Fitting a minibinder to a Chlamydiota BFN domain

This site on a BFN domain-containing protein from Chlamydiota posed a mixed chemical problem. Its strands offered nonpolar and aromatic side chains, while the loops around them carried hydroxyl groups and charges of both signs. An 80-residue minibinder had to cover the greasy surface without leaving the polar groups short of partners.

Target sequence: MSDLLSIKCYKVLQTRSYTVVTLGNNDKKFAIYTEPAIGKTMQMHLTETENPRPLTHDLMNMAFSGFGIKIKKVIINDVQDTVYFARIFFEQQIGDKKEIVEIDARPSDCLTLALIKDVPVFCTKEVMEKAVAVSE

Starting binder: HPMTLKELIAELKARNARLEKLVEMRRNGEISKEALVSALNEGIKLAIKIMENATPETEDAVEDVVDKFLSIKSQVGPGQ

This is the structural model for those sequences.
Amino acid sequence: MSDLLSIKCYKVLQTRSYTVVTLGNNDKKFAIYTEPAIGKTMQMHLTETENPRPLTHDLMNMAFSGFGIKIKKVIINDVQDTVYFARIFFEQQIGDKKEIVEIDARPSDCLTLALIKDVPVFCTKEVMEKAVAVSE
Amino acid sequence: HPMTLKELIAELKARNARLEKLVEMRRNGEISKEALVSALNEGIKLAIKIMENATPETEDAVEDVVDKFLSIKSQVGPGQ
């Protein structure tokens, strides 16, 4: 993980059984698929649609806030056999000290939390190079 | 000539049939993982293109063929 590229979520496309999230930058976009429930949450945030928030990711963010935890960034850091991987970085304030925790987690959960809290999202240069380009 | 949406759907249907066979062959050790992953990557490109070009009139056909593709893809994981 030497170089990081800033990326954003462009589209959330849904079928009956799956959600496909399009990520990337102006030069290249790639897609990650996930379960339908997460896609609904992501779609609402992309379109700024007023509707009930999903309880799971909102509850997680409320708990983070209650324990002095901020989400600092998300990195899509690997792709193996068409499956993408992500790491989410938390900063916890304990008294006057700050600690950073890096957790390997599903891209879908990391991206959902990032969209809700407007957290910077990146991928590694290697991931962008390996990613299958879409939208051409 | 660019492919029409109808032609793209037909192409992904054909690819789905081949992919089902490739997944089974991979389970039996008859093809390499790299061969299966390459075929899946081409399917991914096509599935996204289909979804991005979907219309209300084609929505059911698009969902059917793309759901099938993603179901096949979901059977393949890292190290499989």
């Amino acid at each position: 993980m030497s170089d990081l590229l800033s990326i954003k979520c462009y589209k959330v496309l849904q079928t009956r059984s799956y959600t496909v999230v399009t990520l990337g930058n102006n030069d290249k976009k790639f897609a990650i698929y996930t379960e339908p429930a997460i896609g609904k949450t992501m779609q609402m945030h992309l379109t700024e649609t007023e509707n009930p928030r999903p309880l799971t990711h909102d509850l997680m963010n409320m708990a983070f806030s209650g324990f002095g935890i901020k989400i600092k960034k998300v990195i899509i850091n690997d792709v193996q056999d068409t499956v993408y991987f992500a790491r989410i970085f938390f900063e916890q304030q304990i008294g006057d000290k700050k600690e950073i925790v890096e957790i390997d987690a599903r891209p879908s959960d990391c991206l959902t939390l990032a969209l809700i809290k407007d957290v910077p999202v990146f991928c590694t240069k290697e991931v962008m190079e390996k990613a299958v380009a879409v939208s051409e | 000539h660019p492919m029409t949406l109808k032609e793209l759907i037909a192409e992904l249907k054909a690819r789905n049939a081949r992919l089902e066979k490739l997944v089974e062959m991979r389970r039996n050790g008859e093809i390499s993982k790299e061969a299966l992953v390459s075929a899946l990557n081409e399917g991914i490109k096509l599935a996204i293109k289909i979804m991005e070009n979907a219309t209300p009139e084609t929505e059911d056909a698009v969902e059917d063929v793309v759901d099938k593709f993603l179901s096949i893809k979901s059977q393949v994981g890292p190290g499989q």

The binder faced the site with its second and third helices and its C-terminal loop. Each round mutated the best design so far, called the template. All structures and binding changes here were predicted by a computational model, not observed in experiments.

Round 1. With I48K in helix 2, predicted affinity fell sharply. The isoleucine had rested on the target's V20, A31 and V134, whereas the lysine variant could not be placed reliably. Burying a charge in that nonpolar patch was probably too costly.

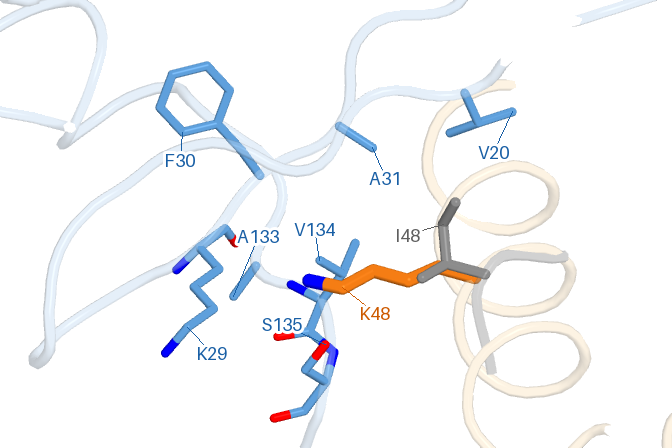
I48K overlaid on the template's pose, with the old side chain gray, the new one orange, and target residues including V20, A31 and V134 blue. The close-ups each come from a single predicted structure, whose polar contacts are dashed; a bond that most other predictions lack is treated as absent in the text.

Round 2. Together, I44F in helix 2 and D67E in helix 3 scored level with the template, and the pair was set aside. The phenylalanine reached the target's V20 and A31 in place of T82, while the glutamate kept hydrogen bonds to target T15 and S17. Their individual effects could not be separated.

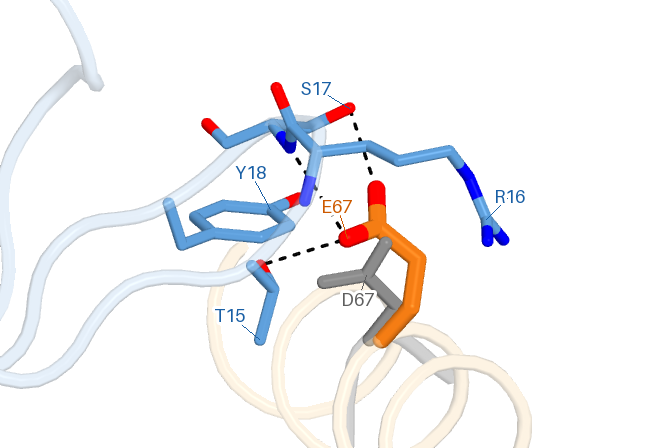
D67E beside target residues T15, R16, S17 and Y18.

Round 3. E63D in helix 3 far outperformed the template in silico and was kept. The shorter acid still touched the target's T15 and R16, but added a salt bridge to R16 and a hydrogen bond to its backbone. Binder D60 also paired with that arginine. Removing one methylene apparently positioned the carboxylate better against this loop.

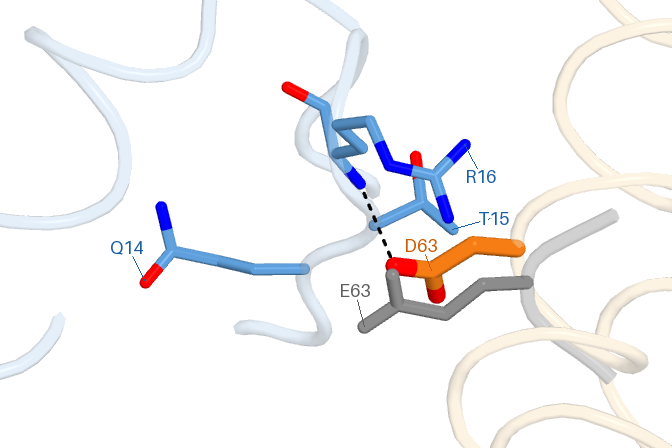
E63D with the target's Q14, T15 and R16.

Round 4. D67M was strongly disfavored by the calculation. Methionine stayed against target S17 but lost the aspartate's hydrogen bonds to T15 and S17, and binder D63 and V66 lost touch with T15. This hydroxyl-bearing loop seemed to need a good hydrogen bond acceptor.

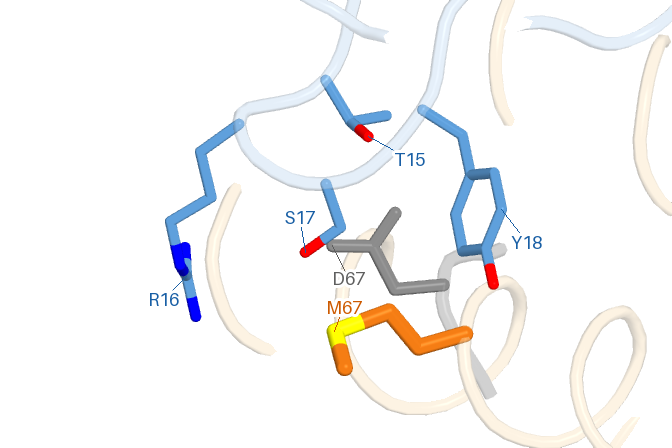
D67M against the target loop from T15 to Y18.

Round 5. E52A in helix 2 scored far below the template. The glutamate had formed a salt bridge with the target's K11 and a hydrogen bond with S135. Alanine could supply neither, but without a dependable model of the complex, the cause remained uncertain.

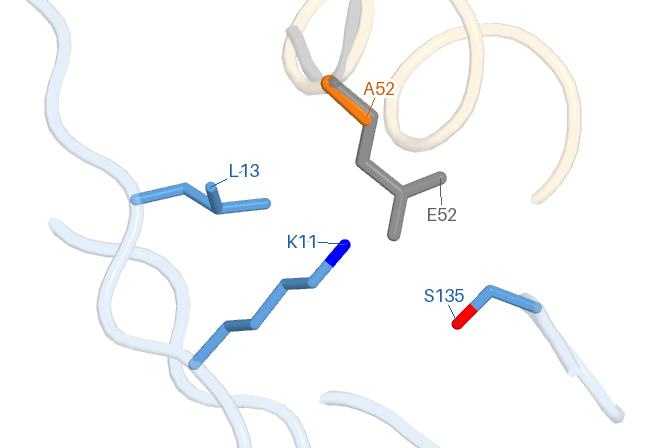
E52A overlaid on the template's pose, near target K11, L13 and S135.

Round 6. D64Q in helix 3 was predicted to bind worse. The neutral amide gave up a salt bridge to target R16 and found no stable partner, while binder D63 lost its hydrogen bond to the R16 backbone. Negative charge here probably helped secure the arginine.

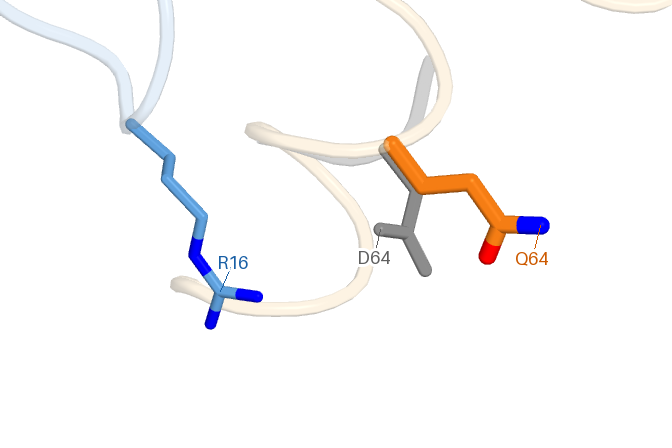
D64Q and the target's R16.

Round 7. Predicted affinity rose with I44F alone, which joined the template. Where isoleucine had touched target T82, the ring spread over V20, A31 and Y33, plausibly covering the nonpolar strands more fully. D67E may therefore have masked a benefit in round 2, although that template also lacked E63D.

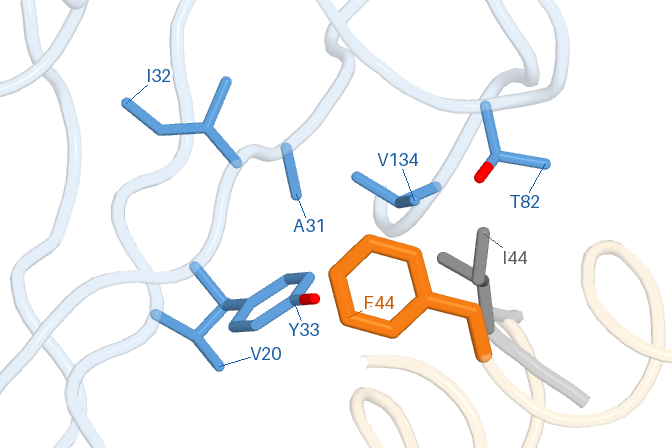
I44F among target residues including V20, A31, Y33 and T82.

Round 8. M51F in helix 2 underperformed badly in silico. The ring retained the target's L13, Q14 and T15 but lost V20. A flexible methionine may have followed this surface in a way that a rigid ring could not.

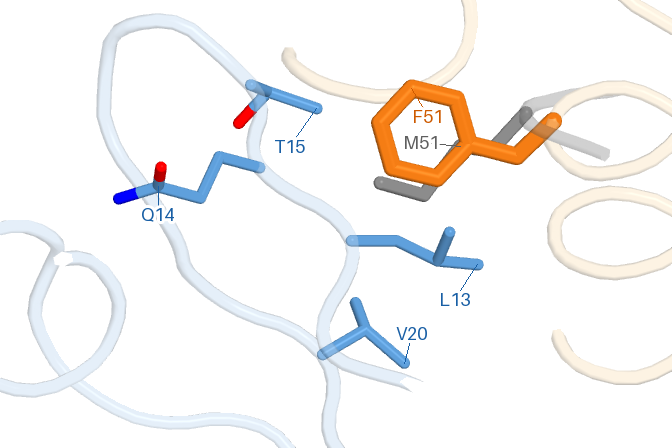
M51F with target L13, Q14, T15 and V20.

Round 9. N41S in helix 2 left predicted affinity about where it was and was not kept. Both side chains lay against target V132, suggesting that this contact did not depend on the amide.

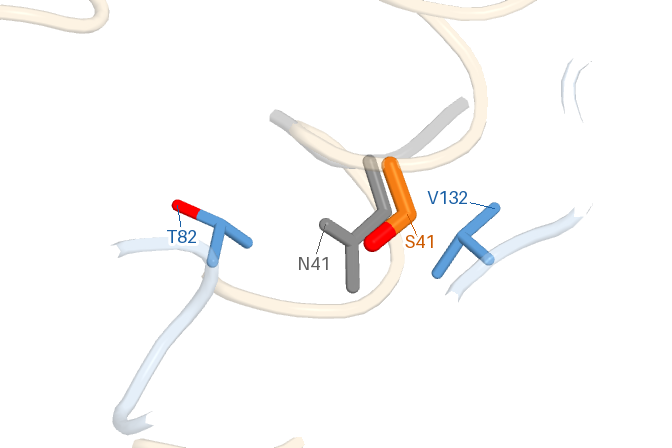
N41S near the target's T82 and V132.

Round 10. E52D was neither favored nor disfavored, so glutamate stayed. Aspartate preserved the salt bridge to target K11 without the hydrogen bond to S135, which therefore looked dispensable.

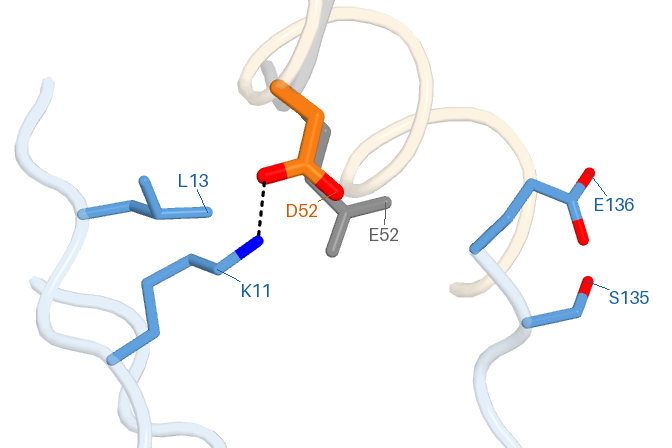
E52D alongside target K11, L13, S135 and E136.

Round 11. K33H in helix 2 matched the template in silico without replacing it. Histidine stayed against target D81 and exchanged the salt bridge for a hydrogen bond, apparently an even trade.

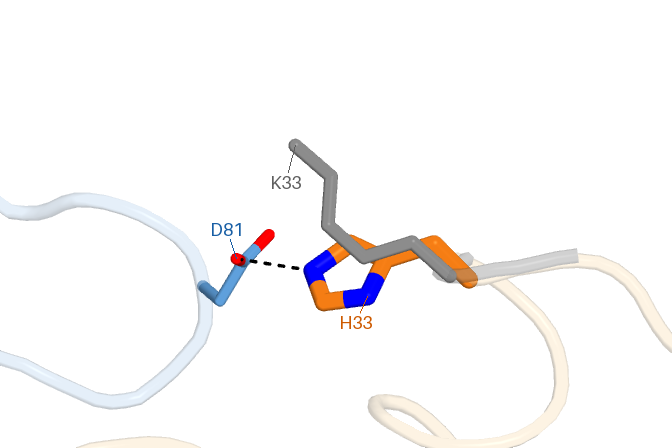
K33H facing the target's D81.

Round 12. L70F and K73L, both in helix 3, were together predicted to bind about as well as the template, and neither was retained. The phenylalanine added target V20 to existing contacts with Y18 and Y33, while binder F44 lost V20. The new leucine touched target Y33 and T82 but could not hydrogen bond to T82 as lysine had. Gains and losses may have canceled.

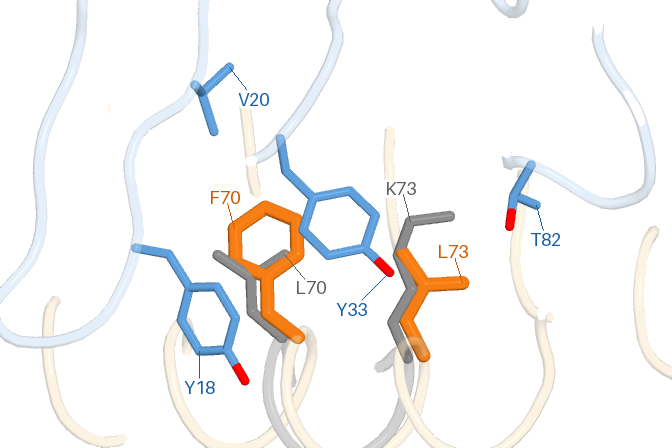
L70F and K73L with target Y18, V20, Y33 and T82.

Round 13. E52M scored on a par with the template, which stayed unchanged. Methionine replaced the polar links to target K11 and S135 with packing against L13 and E136. Given the alanine and aspartate results, this position seemed to need a side chain able to engage the target, whether through charge or packing.

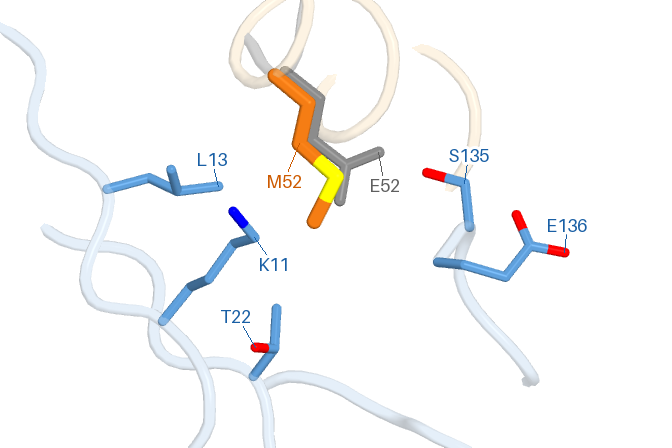
E52M amid the target's K11, L13, T22, S135 and E136.

Round 14. I48V was favored by the calculation and carried forward. Valine kept target V134 but let go of V20, while binder E52 settled against target S135 and binder K73 gained a hydrogen bond to the target's T82 backbone. With the binder's bulky F44 a turn away, a smaller nonpolar residue may have let the helices seat better.

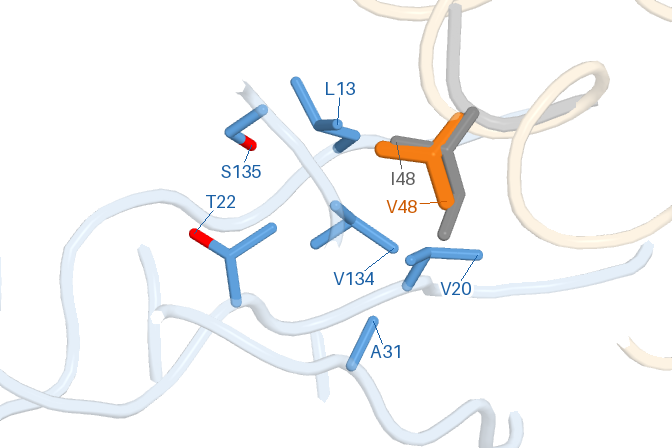
I48V with target residues including V20, A31, V134 and S135.

Round 15. V37F in helix 2 and G79P in the terminal loop jointly scored above the template, and both were adopted. Like valine, the phenylalanine lay on target D81 and T82. Proline traded glycine's backbone hydrogen bond to target D81 for packing against Y33 and T34. Nearby, the backbone of binder G77 bonded to target Y33, and binder Q80 reached target I32. A larger side chain, a stiffer loop or both could have been responsible.

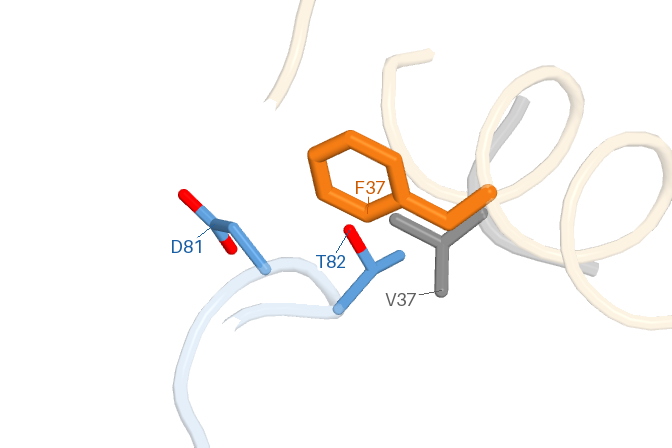
V37F beside the target's D81 and T82.

Round 16. L70F on its own made little difference to predicted affinity and was dropped. The ring again reached target V20, while binder F44 lost target V20, I32 and Y33 and picked up V134. The two rings appeared to compete for the same surface.

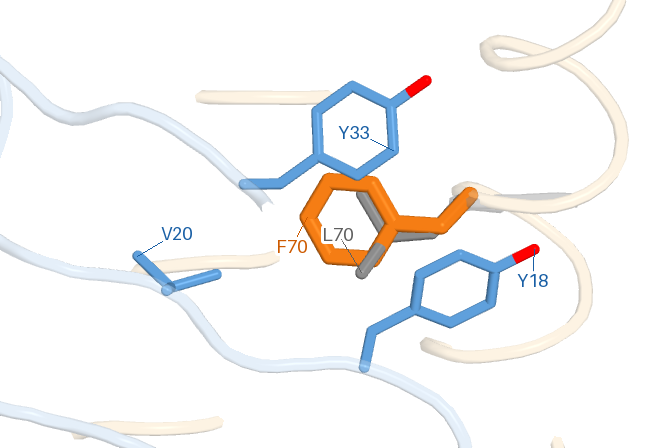
L70F with target Y18, V20 and Y33.

Round 17. The calculation was indifferent to S74E in helix 3, so serine remained. Glutamate exchanged contact with target Y33 for packing and a hydrogen bond with Y18. The new bond may only have offset what was lost, including binder F44's contact with Y33.

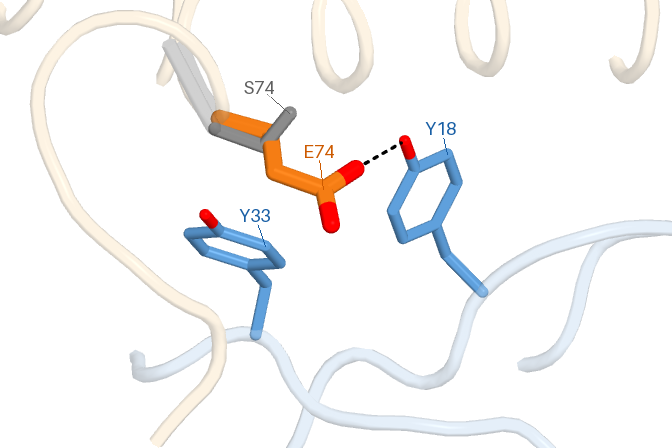
S74E near the target's Y18 and Y33.

Round 18. Q80N, at the binder's C-terminus, scored about the same as the template and was not adopted. Asparagine lost target V83 but preserved packing with I32, Y84 and P107 and hydrogen bonds to Y33, Y84 and S108. Much of that bonding used the binder's backbone, which may explain the tolerance.

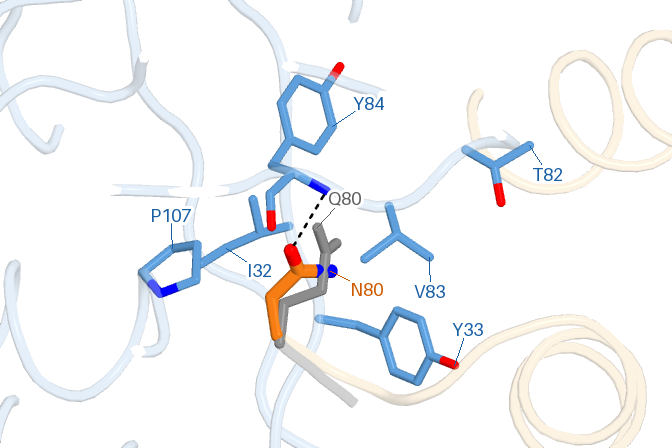
Q80N among target residues including I32, Y33, V83, Y84 and P107.

The best design came from round 15. It carried V37F, I44F, I48V, E63D and G79P, and was predicted to bind far better than the start, with a confidently modeled interface.

Final binder: HPMTLKELIAELKARNARLEKLVEMRRNGEISKEALFSALNEGFKLAVKIMENATPETEDAVDDVVDKFLSIKSQVGPPQ

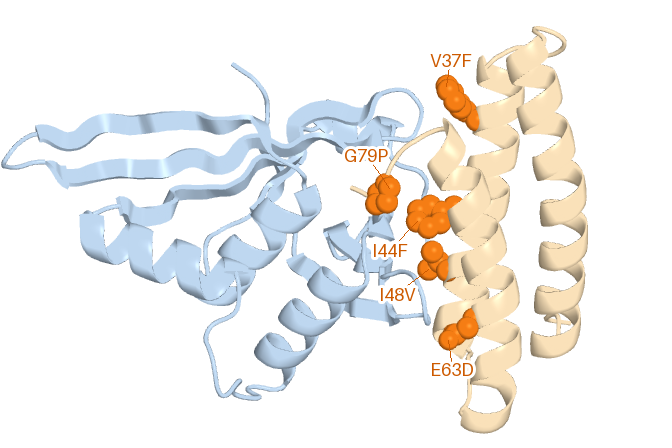
The final complex, with the target pale blue, the binder pale orange and side chains that differ from the start as orange spheres.

Over the target's strands, the predictions favored a closely fitted nonpolar surface on the binder: an aromatic ring at 44, a small branched residue at 48 and a flexible methionine at 51. Lysine at 48 and phenylalanine at 51 were the choices to avoid, and another ring at 70 added nothing. Phenylalanine at 37 and proline at 79 were favored as a pair.

Against the target's T15, R16 and S17, the predictions favored acids. Binder position 63 did much better with aspartate than with glutamate, while glutamine at 64 and especially methionine at 67 were costly. Binder position 52 accepted either acid or methionine, but not alanine, and positions 33, 41, 74 and 80 tolerated the polar alternatives tried.